Q: The target is the Aspergillus homolog of translationally-controlled tumor protein: MIIYTDIISGDEVLADTYNIKTVDGVLYECDCRKYLKKANEDFELEGANPSAEGGDDDAGGEGEAVMVHDIEDQFRMNWLKTEEGLKPSKDAFKSHLKTYMKKVLTKLTEKGAPQETIDEFKKGAPAAVKKILANYDNYDVLMGQSMDGDAMHILIDFREDGVTPYATLWKHGLEEMKV

The starting design is a 94-residue minibinder: GRRRRRREEYEEFLIDKLARRFLKVRRAYREGRSPEKEEIFERLVELLRRMSGRDLSVEEYARLDPEEIREILREIGVERFERLFDRIAYEVLQ

Structure prediction before any mutation:
């Protein structure tokens, strides 16, 4: 089994148990699945009373059940939210991407990645950034467990069937770990 | 003020996003290639009938103008419809 870790934060964010497709040479896409999970073991949820907002979606447990993404749950990810509870603005996301691209390139160089790998990233990243920014309204944003603001922003949207979520990750922002 | 304007814009974004999901499921219904997606669409229509009080048939929703879909979602509120949308999809696709 291969686990993929964020080269900046070290967070585990993907595994080869997902059906991973390479897109534009620089992105990974994988289909996700939403399922019901009981929000029962977290004392923060107890104190916050998770039933106060929409916990009536109960799957029949004693605690409120919520729909979660499999990748979110497996890797303990967090939705990125502003103080207002909204996803980051397009401008904030664009600013992050500029810094992120530089950090990825620095990490690839530091670890002695083949020049072909570095060239692949440099060649494909501009078009991928442009496409992502053009579609930013469609995305929700996940962060790895550490919530490292410099690390990858993982993008969640729905496939053309309207019901299958999928995640988009930067291929060159990941390192493989055999387990 | 400014924070209220941003919240209102975000709510319209959520309406548009949910409408696009609904219309994608509707397209799958109209193409007739996936029994699961057809069932999801039919159940979403029933949900819309109950939440909006609009007594439109499945076939009428299949032809309804996208702007009218957005207006219905605006009337009934997106949070509850989205949660029930996801639950319907989960139940049908499991």

Where do they meet?

A: Binder helix 1 runs from target L86 past N138 and D140 to the loop around E160 and G162. Helix 2 also meets that loop, while helix 5 covers target K34, Y35, L36 and M67. All structures and binding effects here are computed predictions, not experimental findings.

Q: Binder I72 has no steady target contact, while Y90 rests on target Y35, L36 and M67. What is the expected affinity change for the I72L and Y90V variant?

A: None to speak of, so the starting design remains the parent, the best so far. V90 lies against target K34 and M67, suggesting that a smaller nonpolar side chain can serve here.

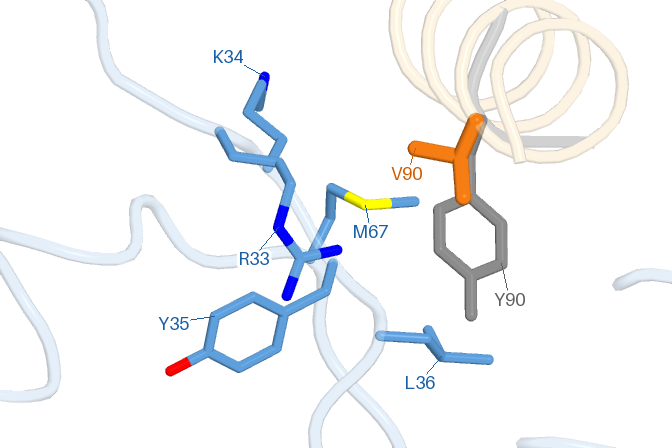
Y90V near target K34, Y35, L36 and M67, with the old side chain gray, the new one orange and target residues blue. The close-ups each come from a single predicted structure, whose polar contacts are dashed; the text counts only contacts that most of the models share.

Q: Binder K24 hydrogen-bonds to the target's F158 backbone and touches E160 and G162; G77, in a loop, has no steady contact. What are K24Y and G77D likely to do to binding?

A: Likely enhance it greatly, and both carry forward. Y24 spans target E160, D161 and G162, and binder R3 and R6 gain contact with target E84. The ring plausibly suits the loop's surface, though a contribution from D77, which stays off the target, cannot be excluded.

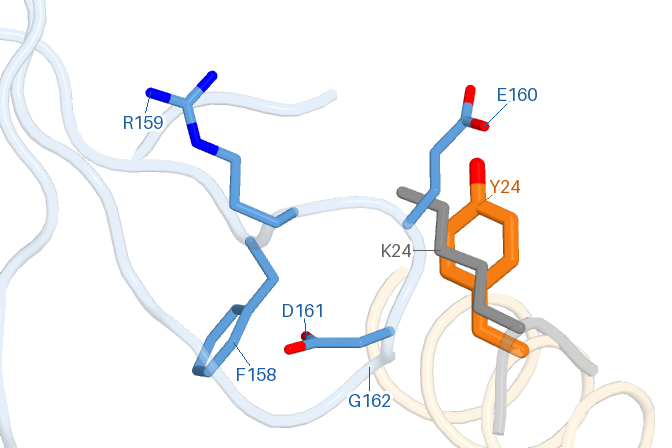
K24Y beside target residues F158 to G162.

Q: In this parent, binder R20 touches target N138 and forms a salt bridge with D157; Y90 still covers the target's L36 patch. Do R20L and Y90R hurt binding?

A: Yes, predicted binding falls sharply. The variant cannot be placed reliably, so its contacts are unknown. Losing the salt bridge or charging a largely nonpolar contact could each be responsible.

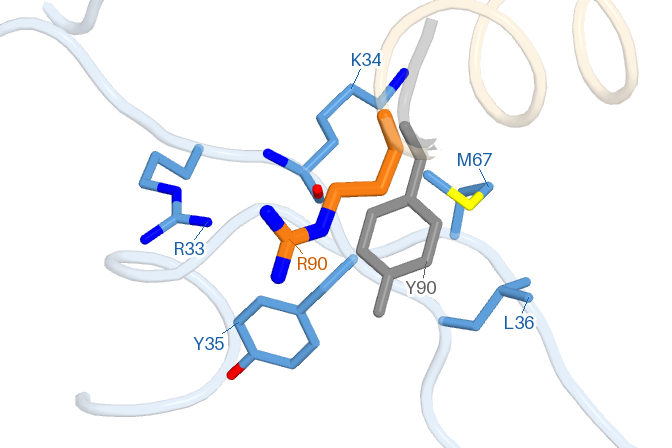
Y90R with target R33 to L36 and M67.

Q: Binder E9 leans on target L86, and K37 on target D161 and V163. How is affinity expected to shift with E9R and K37E?

A: Steeply downward. R9 only grazes L86, and E37 hardly reaches D161. Repulsion between E37 and the acidic target loop may be part of the cause.

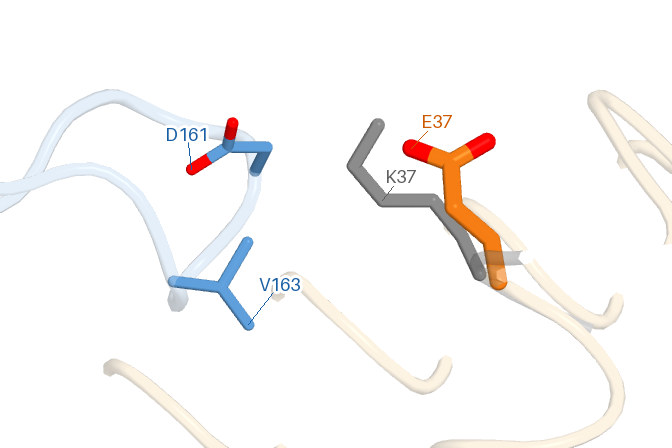
K37E beside target D161 and V163.

Q: What are E9M and I40E likely to do? Binder E9 contacts target L86, and I40, in helix 2, just brushes target V163.

A: Likely diminish binding greatly. No dependable bound arrangement emerges, so contacts cannot explain the loss.

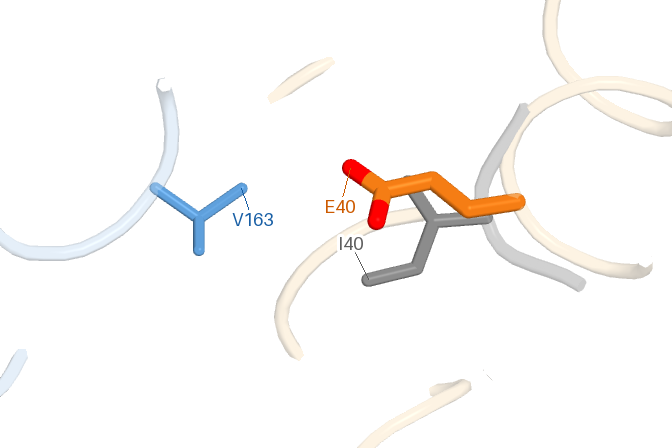
I40E near target V163.

Q: Binder R21 lies against target F158 and G162 and hydrogen-bonds to the G162 backbone; R87 touches target L36. Do R21N and R87L hurt binding?

A: Yes, severely, in the prediction. N21 keeps the packing without the hydrogen bond, while L87 touches target L36 and M67. Asparagine may be too short to reach the backbone as arginine does.

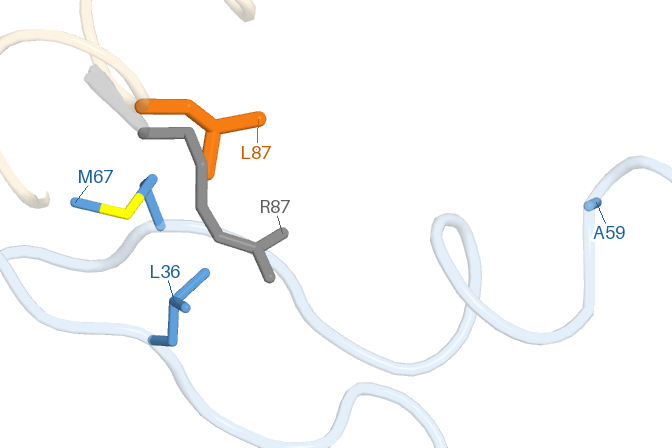
R87L among target L36, A59 and M67.

Q: Binder R20 pairs with target D157, and Y24 covers target E160 to G162. What affinity change is expected from R20A and Y24K?

A: A large decrease. A20 makes no lasting contact, and K24 touches E160 and G162 but misses D161. Both losses may matter.

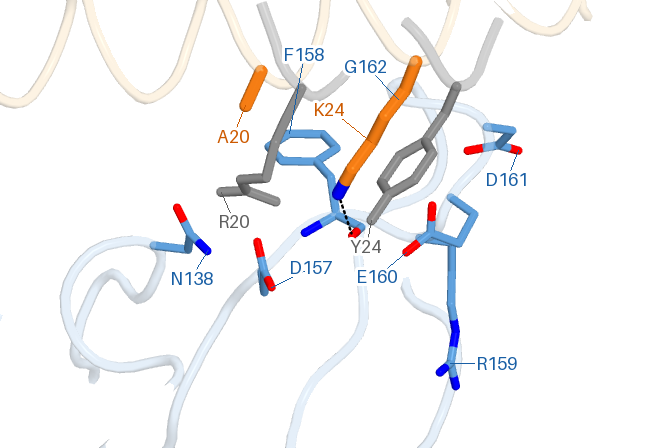
Y24K and R20A with target N138 and D157 to G162.

Q: What is the likely effect of Y24L, at that same loop contact, with E38R, at a helix 2 position lacking a steady target partner?

A: Much weaker predicted binding. L24 also misses target D161, and R38 stays unengaged. Binder K37 gains a salt bridge to D161, but contacts with target E84 are lost. Leucine may be a poor substitute for a broad ring.

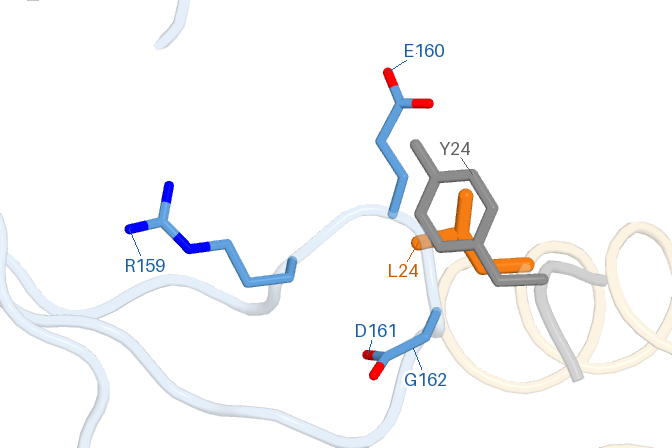
Y24L beside target R159 to G162.

Q: Binder R20 bridges to target D157, while D86 touches target M67 and forms a salt bridge with K34. Do R20N and D86L hurt binding?

A: Yes, the predicted loss is large, and the binder's placement becomes uncertain. Neither replacement is charged, so removing the salt bridges is a plausible cause.

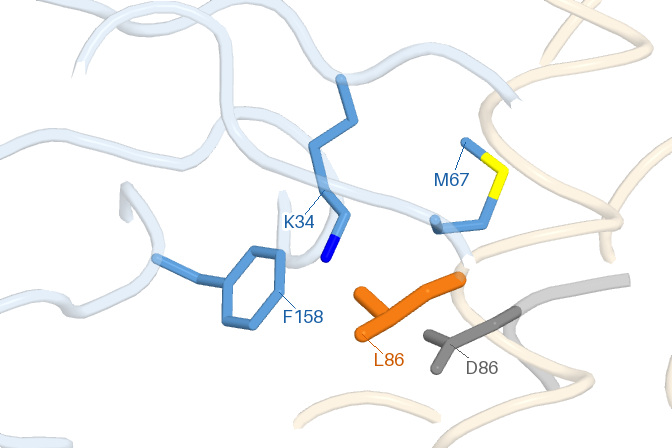
D86L near target K34, M67 and F158.

Q: Binder R21 bonds to the target's G162 backbone, and D86 pairs with target K34. What is expected of affinity with R21L and D86Y?

A: A large drop, with no trustworthy picture of the complex. Leucine's side chain cannot donate a hydrogen bond and tyrosine lacks aspartate's charge; either could matter.

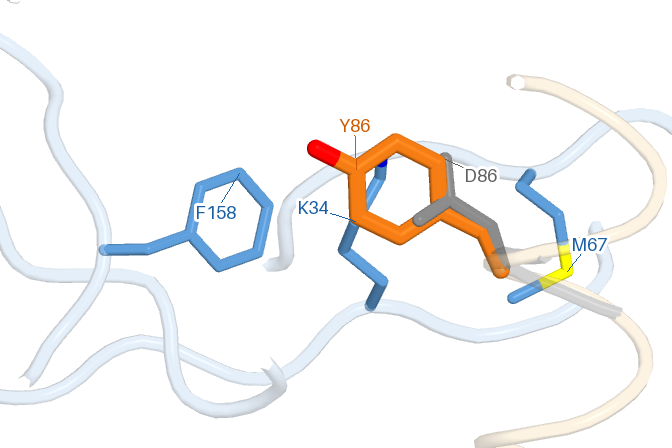
D86Y laid onto the parent's pose, with target K34, M67 and F158.

Q: Neither binder E8, in helix 1, nor R80, in helix 5, contacts the target steadily. What are E8R and R80K likely to do to binding?

A: Likely enhance it, and this variant becomes the parent. R8 has no steady partner and K80 only skims target D57, so contacts do not explain the gain. Extra positive charge may suit the acidic site.

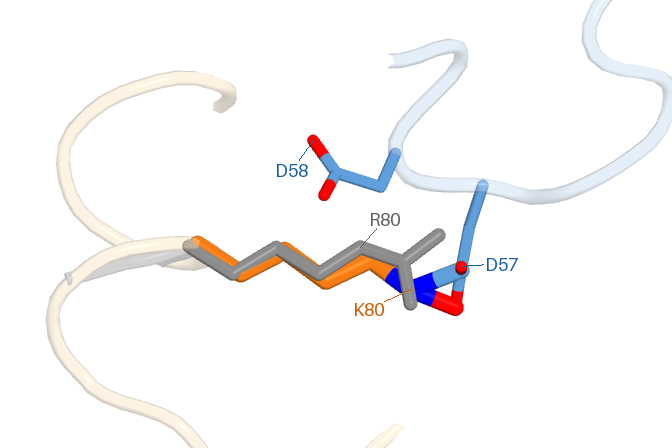
R80K near target D57 and D58.

Q: Binder F85 lightly touches target G162 and V163, and Y90 sits on target Y35, L36 and M67. Do F85W and Y90D hurt binding?

A: Yes, modelled binding is far weaker. W85 remains a glancing contact, while D90 trades the packing for a salt bridge with target R33. That bridge seems a poor exchange for covering the patch.

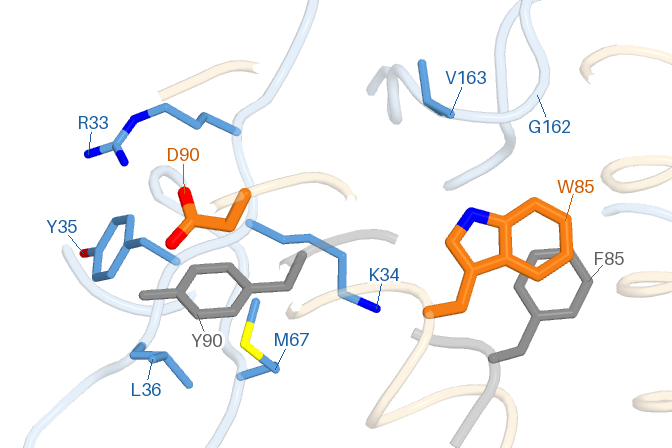
Y90D and F85W with target R33 to L36, M67, G162 and V163.

Q: Binder E9 meets target L86, and Y24 lies along target E160 to G162. What is the expected affinity change for E9A and Y24N?

A: A large decrease. A9 scarcely reaches L86, N24 keeps only E160, and binder R27 loses its salt bridge to E160. The smaller side chains probably cover too little surface.

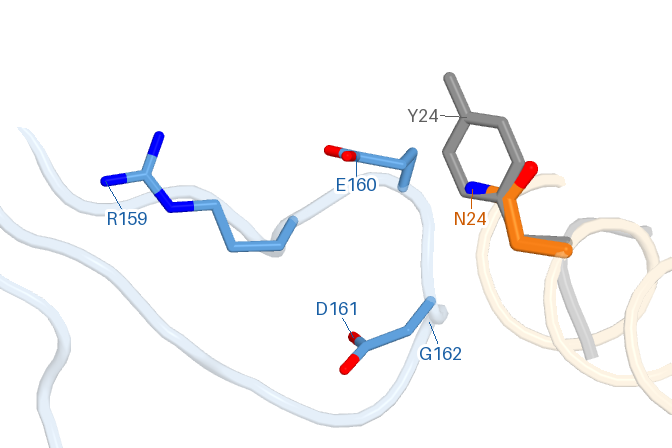
Y24N beside target R159 to G162.

Q: Binder R20 hydrogen-bonds to target N138 and pairs with D157; Y90 covers the target's L36 patch. What are R20M and Y90D likely to do?

A: Likely weaken binding greatly. M20 finds no steady partner, and D90 again gives up the patch for target R33. Length without charge appears insufficient at position 20, though the effects cannot be separated.

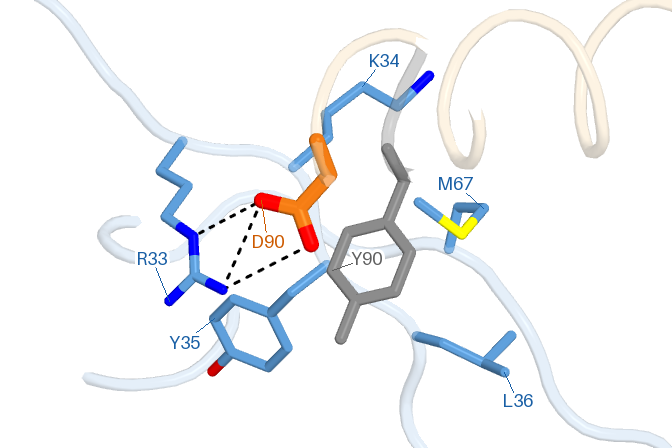
Y90D with target R33 to L36 and M67.

Q: Binder R7 grazes target E84, and R83, in helix 5, has no steady contact. Do R7K and R83I hurt binding?

A: Yes, they are predicted to weaken it. K7 makes no lasting contact, I83 just brushes target M67, and binder R6 and Y10 lose some packing on the target's E84 to L86 loop. A looser hold there may account for the decline.

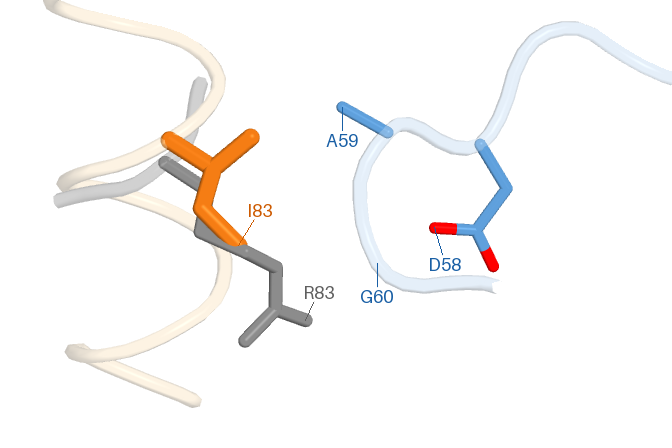
R83I near target D58, A59 and G60.

Q: Binder Y10 rests on target E84, G85 and L86, and R21 holds target F158 and G162. What affinity change is expected for Y10R and R21E?

A: A large decrease, with no reliable placement. Possible causes are the lost aromatic packing and a negative charge facing the target's acidic E160 loop.

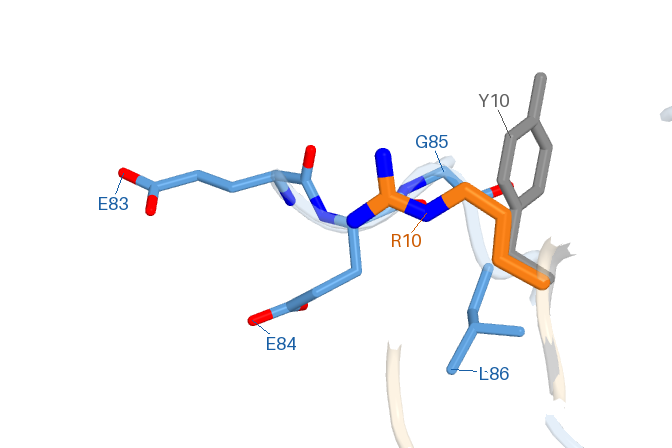
Y10R laid onto the parent's pose, with target E83 to L86.

Q: Which design is best overall?

A: The one carrying E8R, K24Y, G77D and R80K, predicted to bind far better than the start, with a confidently modelled interface: GRRRRRRREYEEFLIDKLARRFLYVRRAYREGRSPEKEEIFERLVELLRRMSGRDLSVEEYARLDPEEIREILREIDVEKFERLFDRIAYEVLQ

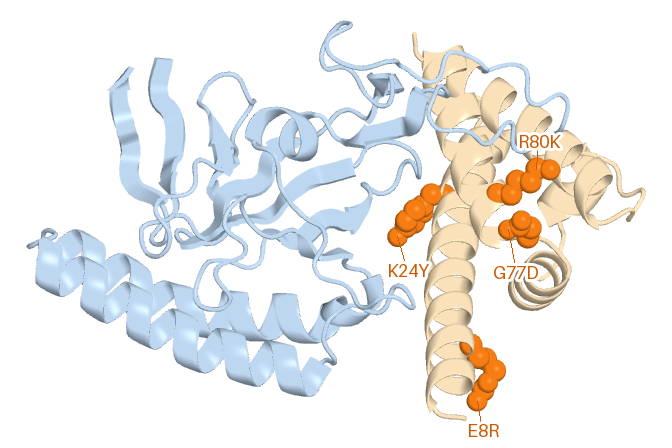
The final complex, with the target pale blue, the binder pale orange and side chains differing from the start as orange spheres.

Q: What does this target want from a binder?

A: The predictions favor aromatic and basic side chains along helix 1: Y10 on the target's L86 loop, Y24 across target E160 to G162, and K17, R20 and R27 paired with target D140, D157 and E160, respectively. Binder R21 supplies a long hydrogen-bond donor for the target's G162 backbone, and K37 sits by target D161. On helix 5, they favor acidic D86 against target K34 and an uncharged packing residue, tyrosine or valine, at position 90.

They disfavor replacing binder R20, R21 or D86, shrinking Y24, charging position 90, and facing the target's acidic loop with glutamate. Every variant replacing binder E9 also fares poorly. Because the changes come in pairs, each single-position preference remains an inference.